# Reading a Nanobody Interface, Round by Round

The target is a helix-turn-helix transcriptional regulator from Actinocrinis, possibly a single domain of it: MSSSADDSGSREGAAAHRLGAALRLRRLEMGLSQRQLARLIGLSAHSNLGDYERGQRIPPGDIVVACEQLLSVEPDYLQALRREALSERARRLCSIYDTAARPAIRRSPD

The starting binder is a nanobody of 114 residues: QVQLVESGGGLVQAGGSLRLSCAASGSLSSNYTMGWYRQAPGKQRELVAAIFNNGKLVYADSVKGRFTLSRDNAKNTVYLQMNSLKPEDTAVYYCNVNQYRSYWGQGTQVTVSS

Predicted complex (target, then binder):
Amino acid sequence: MSSSADDSGSREGAAAHRLGAALRLRRLEMGLSQRQLARLIGLSAHSNLGDYERGQRIPPGDIVVACEQLLSVEPDYLQALRREALSERARRLCSIYDTAARPAIRRSPD
Amino acid sequence: QVQLVESGGGLVQAGGSLRLSCAASGSLSSNYTMGWYRQAPGKQRELVAAIFNNGKLVYADSVKGRFTLSRDNAKNTVYLQMNSLKPEDTAVYYCNVNQYRSYWGQGTQVTVSS
Repeated sequence: MSSSADDSGSREGAAAHRLGAALRLRRLEMGLSQRQLARLIGLSAHSNLGDYERGQRIPPGDIVVACEQLLSVEPDYLQALRREALSERARRLCSIYDTAARPAIRRSPD
Repeated sequence: QVQLVESGGGLVQAGGSLRLSCAASGSLSSNYTMGWYRQAPGKQRELVAAIFNNGKLVYADSVKGRFTLSRDNAKNTVYLQMNSLKPEDTAVYYCNVNQYRSYWGQGTQVTVSS
């Protein structure tokens, strides 16, 4: 299934995509399906793992720790990528706030 | 360094059983995964069964109910009991330890004749 063009509301930046790619690569190298990995890390049957791998959502910290252990990556590698992704999100949100706070022509006050 | 000592492969008739074992030694972390992969001629290596440090098991769908992976933590050894073997189980079976990277055994041939 192709990704919808309407996924823009949940999109993250380049760091989130690097984290997702790293997760996907290691899962595939170990020969695990997304369902198998989700079960191992305790995600529900309607796992968000696909969104994490596509970089559309940043996984929670406990999920990244579980993945580091189960996918046997260097300590802190995935957590460092997650910290970068969170920093990137914060900078983007701060930029949006600054733009919205600047004087601008408003179409209607409410 | 991690060293792997495999044993137990061979030739068996369909419906038969084999037991593979693999002992790991060397610089093992407190958090490693151990298990078996297999590769048939012309096919990609596939996961057969693995046991994770948290005790959870994964099996390939094609072997569920026929193969049982168990672990002796004191010996860092896993055993793959393979029952009801089929010709399609014919492959080289590789022991694997995964910690930061994969360590592989030399592989052992399992041949299931009809």

The site combines the target's helical residues M30, Q36, R39, L40, Q69, L70 and L71 with loop residues including G31, L32, S72 and E74. At the outset, binder F52 lies against a hydrophobic patch, while binder T33, Y37 and N98 gather around target M30. Numbering runs sequentially along each chain, without an antibody scheme.

Every structure and outcome here is computed, and none is measured. Each round is compared with the parent sequence, the best design so far.

## Round 1: Y59->F

Q: Which way does predicted affinity move with Y59->F?

A: It stays about level, and the parent sequence is kept. This CDR2 residue hydrogen-bonds to target Q36 through its backbone, which phenylalanine does equally well. The tyrosine hydroxyl appears dispensable.

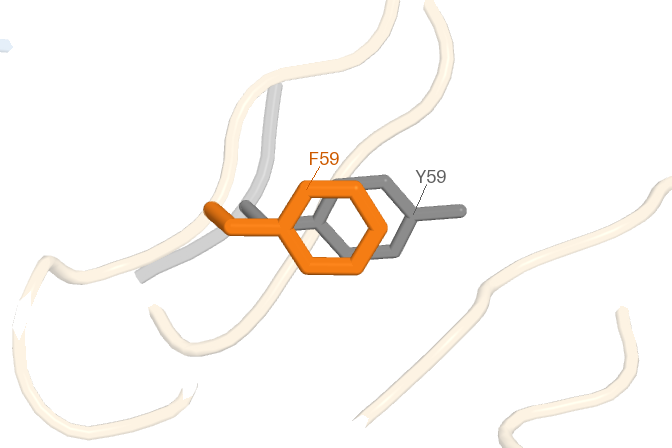
Y59->F, with no target residue near enough to draw; in the close-ups, old side chains are gray, new ones orange and target residues blue. Each close-up shows one of several predicted models, with close polar atoms joined by dashes; the text goes by what most predictions agree on, which may be fewer bonds.

## Round 2: F52->I, N98->Y, Y100->L

Q: Could you tell me whether F52->I, N98->Y and Y100->L improve predicted affinity?

A: No, it drops sharply, and we discard them. In the parent sequence, F52 in CDR2 contacts target M30, L32, L40 and L70. In CDR3, N98 hydrogen-bonds to target R26 and S72, and Y100 lies along target V73, E74 and P75. The variant cannot be placed reliably, and we cannot single out a cause.

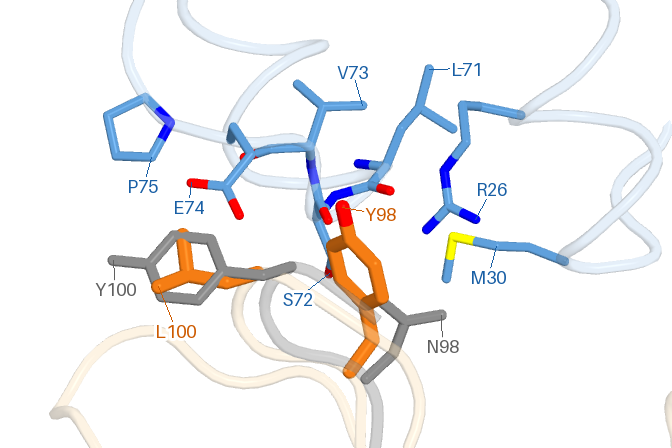
N98->Y and Y100->L, overlaid on the parent's pose, with target R26, M30 and L71 through P75.

## Round 3: N31->S, Y59->E, N98->H

Q: Is it true that N31->S, Y59->E and N98->H leave predicted binding unaffected?

A: No, it rises, and this becomes the parent sequence. H98 keeps the contact with target M30 and trades the hydrogen bonds to R26 and S72 for one to the L71 backbone. S31 in CDR1 lets go of target Q69, E59 only grazes Q36, and binder Y100 loses its S72 backbone bond and E74 contact. The new L71 bond may help, but this round alone cannot assign credit.

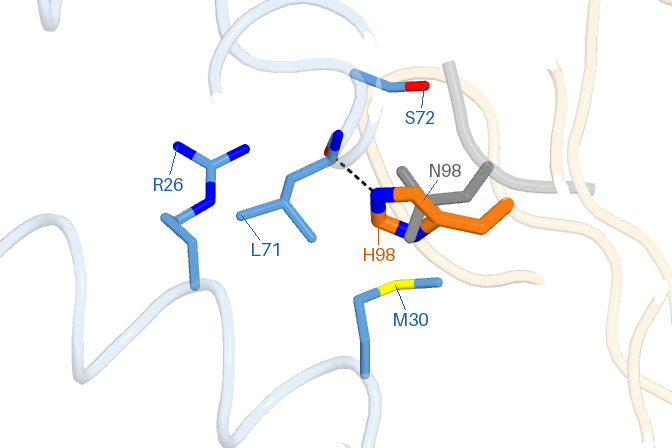
N98->H with target R26, M30, L71 and S72.

## Round 4: F52->L

Q: Where does F52->L send predicted affinity?

A: Steeply downward, so F52 stays. No dependable pose emerges. Leucine is hydrophobic too, but probably lacks the broad, flat surface needed to span target M30, L32, L40 and L70.

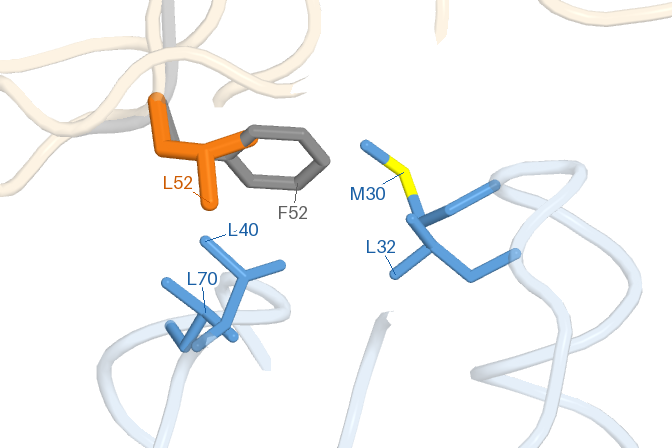
F52->L, overlaid on the parent's pose, with target M30, L32, L40 and L70.

## Round 5: H98->N

Q: Does H98->N improve predicted affinity?

A: No, it falls heavily, and we keep H98. Asparagine still touches target M30, but hydrogen-bonds to S72 instead of the L71 backbone. This reversal isolates one change from round 3 and shows that histidine matters in this background. Its ring plausibly covers the methionine while positioning a nitrogen to reach L71.

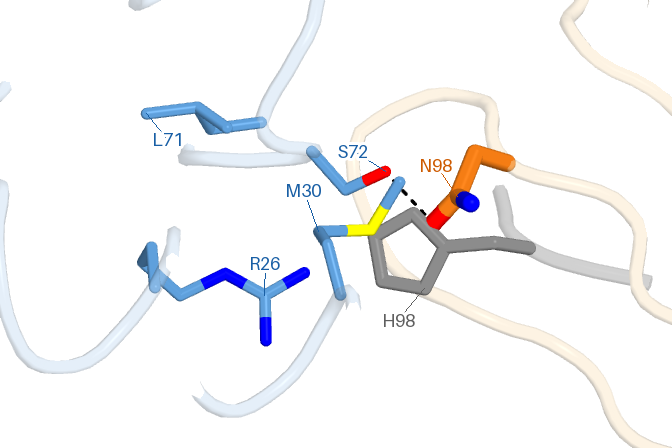
H98->N with target R26, M30, L71 and S72.

## Round 6: F52->I, N53->T, H98->G

Q: Would predicted binding be unaffected by F52->I, N53->T and H98->G?

A: No, it drops a long way, and none is kept. The changes remove the rings at 52 and 98, along with the CDR2 asparagine that hydrogen-bonds to the backbone of target Q69 and L70. The model finds no convincing arrangement, and the effects cannot be separated.

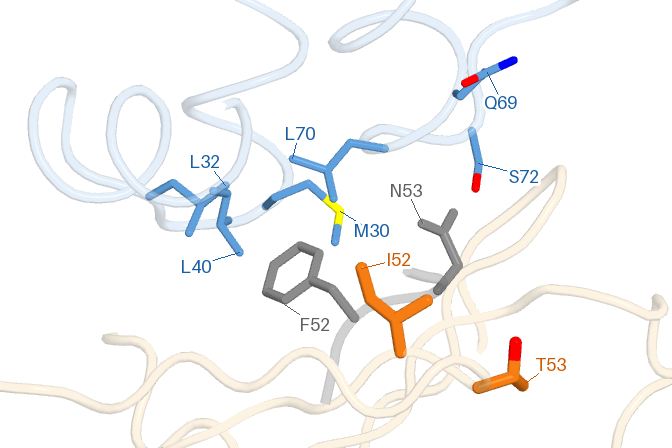
F52->I and N53->T, overlaid on the parent's pose, with target M30, L32, L40, Q69, L70 and S72.

## Round 7: E59->T

Q: In which direction does predicted affinity move with E59->T?

A: Upward, and T59 joins the parent sequence. A negatively charged side chain gives way to a smaller, neutral one. Both merely brush target Q36, so the contacts do not explain the gain.

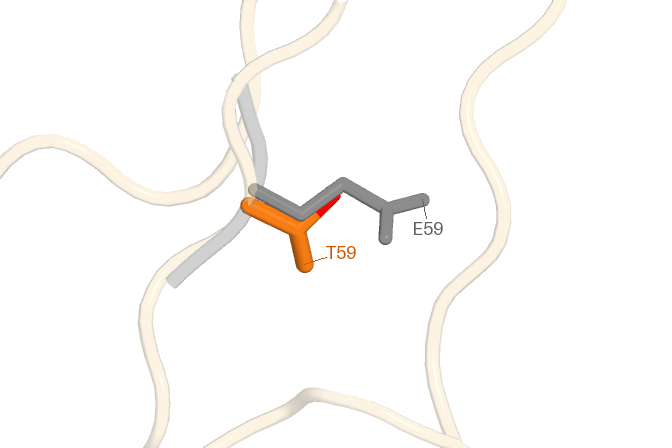
E59->T, with no target residue near enough to draw.

## Round 8: F52->L

Q: With T59 in place, can you tell me whether F52->L improves predicted affinity?

A: No, it drops sharply, and F52 remains. As in round 4, the variant has no reliable placement. The repeat supports the inference that the target's hydrophobic patch needs more coverage than leucine gives.

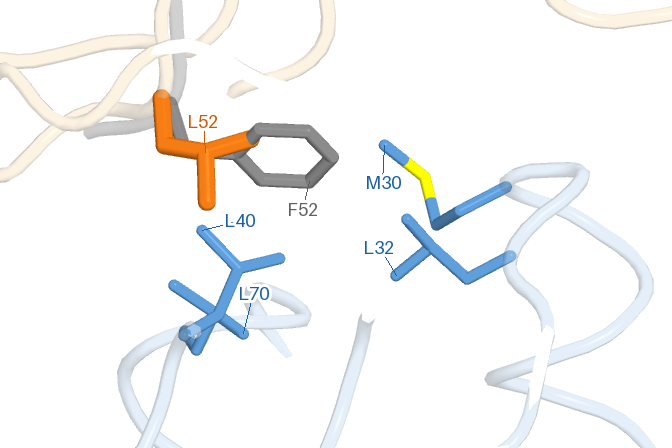
F52->L, overlaid on the parent's pose, with target M30, L32, L40 and L70.

## Round 9: S31->N, H98->N, R101->G

Q: Is it true that S31->N, H98->N and R101->G leave predicted binding alone?

A: No, it falls heavily, and the parent sequence stands. N31 finds no lasting contact, while G101 in CDR3 skims target S72. N98 again bonds to S72 instead of L71. Binder Y100 gains target P75, but F52 loses its contact with L70, and N53 its bond to that residue's backbone. Given round 5, H98->N is a likely contributor.

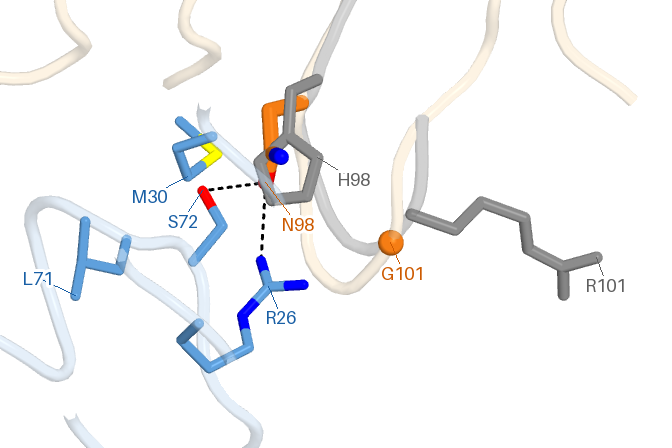
H98->N and R101->G with target R26, M30, L71 and S72.

## Round 10: N54->G, H98->N, R101->G

Q: Which way do N54->G, H98->N and R101->G move predicted affinity?

A: Far downward, so we drop them. N54 in CDR2 bonds to the backbone of target L40 and rests against L70; glycine does neither. N98 retains only M30, G101 hardly reaches S72, and binder N53 loses its bonds to L70 and S72. Because H98->N is costly alone, the role of N54 remains uncertain.

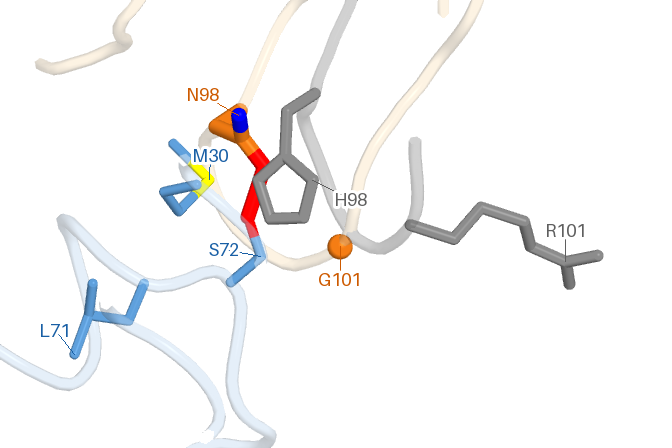
H98->N and R101->G with target M30, L71 and S72.

## Round 11: N53->T

Q: Would you say N53->T improves predicted affinity?

A: No, it drops, and N53 stays. Asparagine hydrogen-bonds to target S72 and the backbone of Q69 and L70, and also leans on L70. The shorter threonine keeps only the Q69 bond. Binder K56 loses its bond to the target L40 backbone, and Y100's gains at S72, V73 and P75 evidently do not compensate.

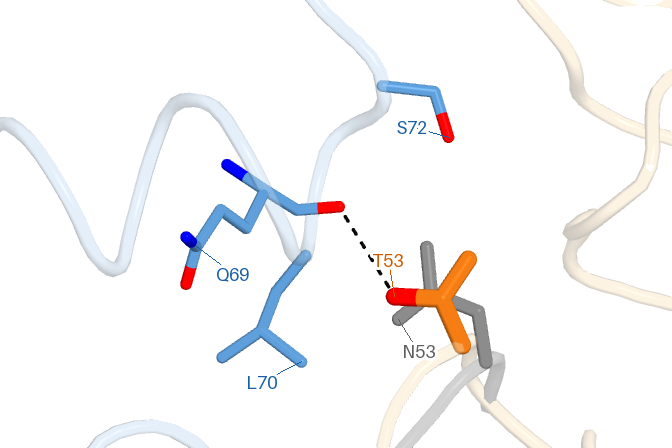
N53->T with target Q69, L70 and S72.

## Round 12: F52->Y, N53->R, Y100->R

Q: Do F52->Y, N53->R and Y100->R leave predicted binding as it is?

A: No, it declines steeply, and all are discarded. No trustworthy pose results. Y52 brings a hydroxyl to a hydrophobic patch, R53 replaces a compact amide, and R100 replaces a ring only loosely touching target S72 and E74. The first two are plausible suspects, though neither is isolated here.

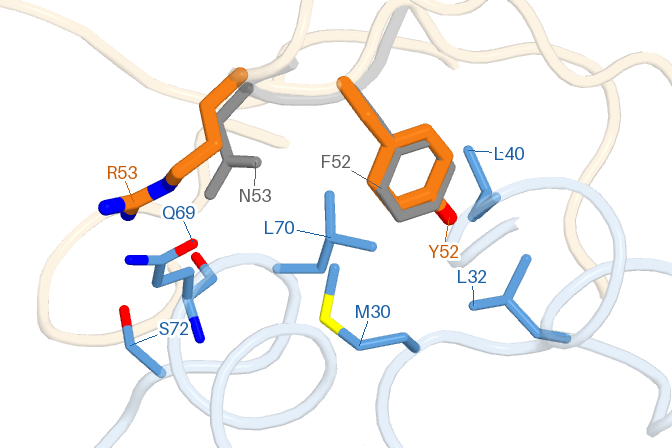
F52->Y and N53->R with target M30, L32, L40, Q69, L70 and S72.

## Round 13: N53->R

Q: Where does predicted affinity go with N53->R alone?

A: Downward, so we keep N53. Arginine preserves the target Q69 bond and L70 contact, but loses the hydrogen bonds to L70 and S72. Binder T33 also leaves target M30, and K56 loses its L40 bond. Arginine has donors to spare, but probably not at the right distances.

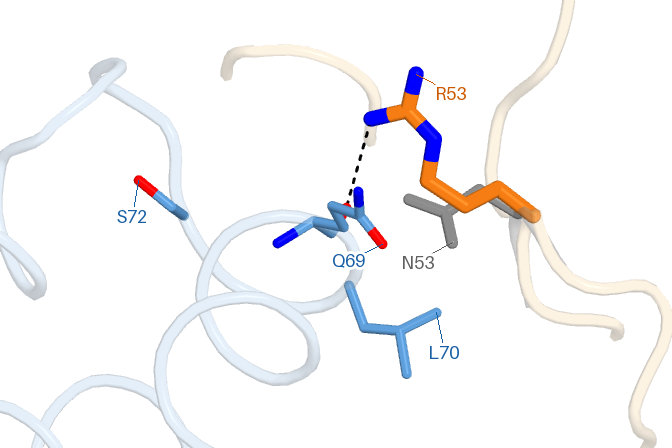
N53->R with target Q69, L70 and S72.

## Round 14: N53->L

Q: Can you tell me whether N53->L raises predicted affinity?

A: No, it drops sharply, and the change is set aside. The binder no longer settles into a credible pose. Leucine is close to asparagine in size, but its side chain cannot hydrogen-bond to target Q69, L70 or S72. With threonine and arginine also falling short, this position seems to need both polarity and the right reach.

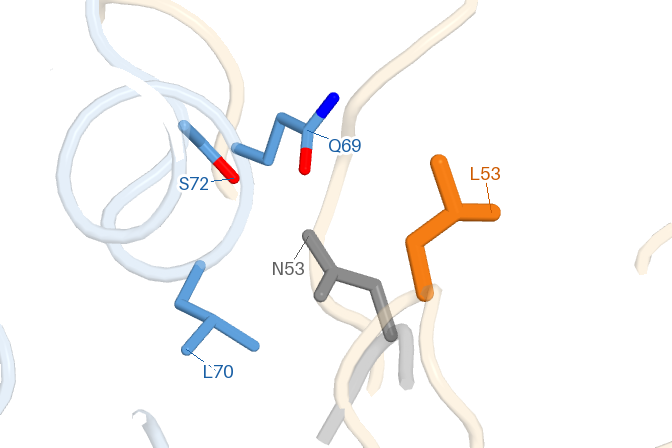
N53->L with target Q69, L70 and S72.

## Round 15: N54->K, H98->R, Y100->R

Q: Is predicted binding indifferent to N54->K, H98->R and Y100->R?

A: No, it falls heavily, and the parent sequence stands. Long, positive side chains replace the residues bonding to the backbone of target L40 and L71, plus the peripheral Y100. The complex cannot be modelled with confidence. Although target E29 and E74 are nearby, any attraction to them is apparently insufficient.

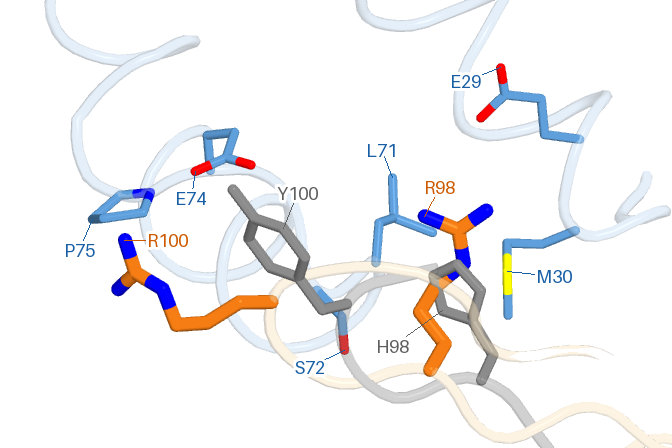
H98->R and Y100->R, overlaid on the parent's pose, with target E29, M30, L71, S72, E74 and P75.

## Round 16: T33->I

Q: In which direction does T33->I move predicted affinity?

A: Far downward, so T33 remains. Both side chains at this CDR1 position touch target M30. With isoleucine, however, binder F52 loses target L70, and N53 loses its bonds to L70 and S72. The extra bulk or missing hydroxyl may shift the neighbouring CDR2 loop.

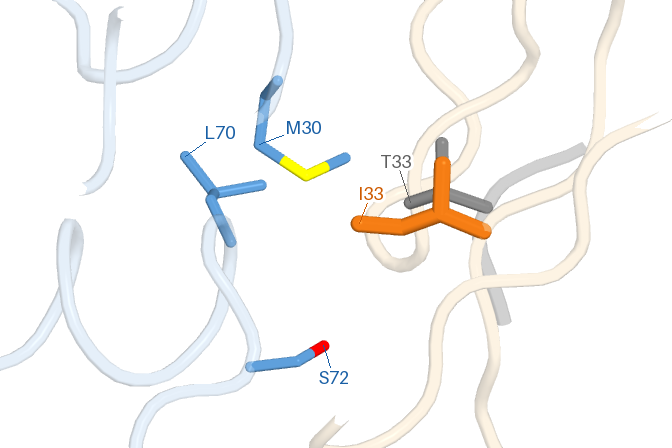
T33->I with target M30, L70 and S72.

## Round 17: Y100->W

Q: Does Y100->W strengthen predicted binding?

A: No, it weakens it, and we keep Y100. Tyrosine only grazes target S72 and E74, whereas tryptophan settles against E74 and P75. Meanwhile, binder N53 stops resting on target L70. Added contact at the rim may come at the expense of the central fit.

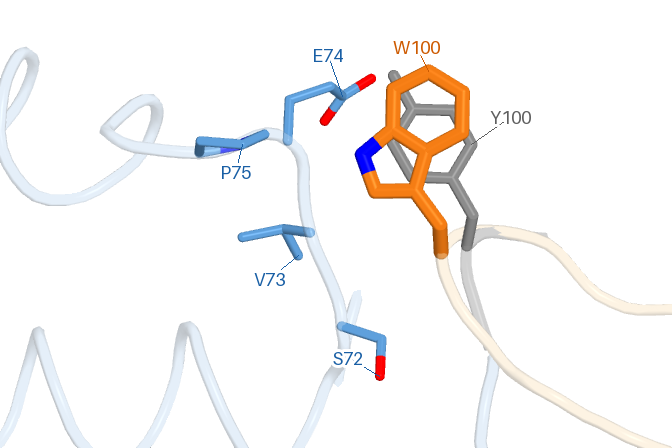
Y100->W with target S72, V73, E74 and P75.

## Round 18: N53->V, K56->I, H98->I

Q: Is it true that N53->V, K56->I and H98->I leave predicted binding unchanged?

A: No, it drops steeply, and none carries forward. V53 scarcely meets target Q69 and L70. I56 in CDR2 still touches L40, and I98 touches M30 and S72, but all the replaced side chains' hydrogen bonds vanish. Binder S102 gains a backbone bond to S72, while T33 and F52 lose M30 and V58 loses L32. Hydrophobic contact seems a poor substitute for these polar links.

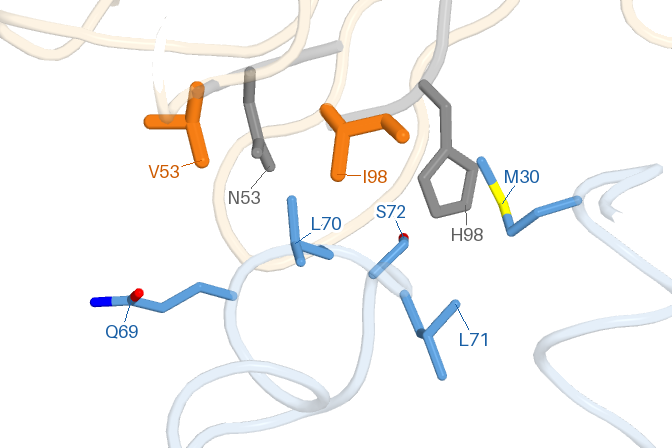
H98->I and N53->V with target M30, Q69, L70, L71 and S72.

## What the target wants

The best design comes from round 7 and differs from the start by N31->S, Y59->T and N98->H: QVQLVESGGGLVQAGGSLRLSCAASGSLSSSYTMGWYRQAPGKQRELVAAIFNNGKLVTADSVKGRFTLSRDNAKNTVYLQMNSLKPEDTAVYYCNVHQYRSYWGQGTQVTVSS

It is predicted to bind far better than the starting nanobody, with moderate confidence in the modelled interface.

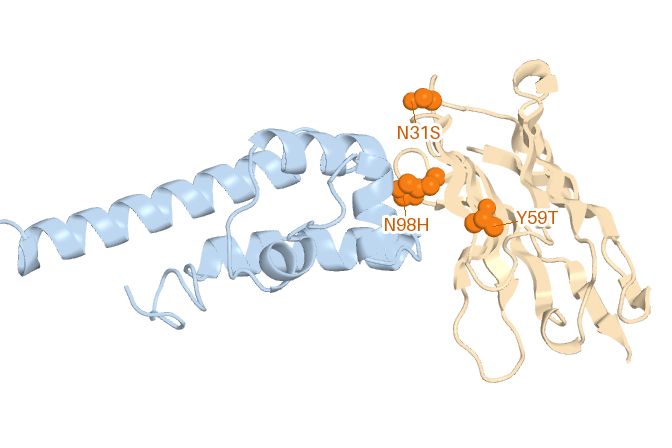
The whole final complex, with the target pale blue, the binder pale orange and side chains that differ from the start as orange spheres.

The predictions favor a hydrophobic centre ringed by hydrogen bonds to the target's backbone. Binder F52 supplies a flat aromatic ring across target M30, L32, L40 and L70. N53 supplies a compact amide for target Q69, L70 and S72, and H98 a polar ring that touches M30 and bonds to L71. Beside M30, binder position 33 favors threonine over isoleucine. At 59, threonine beats glutamate for reasons the contacts do not reveal.

Binder N54 and K56 bond to the target L40 backbone, Y37 to the M30 backbone, and the Q99 backbone to S72. Binder V58 covers target L32, Q36 and L40, and L47 meets G31. None of these is tested alone, nor is S31.

The predictions argue against shrinking F52, replacing N53 or H98, and enlarging T33 or Y100. Above all, they favor preserving the fit around target M30 and L70 over adding contacts at the edge.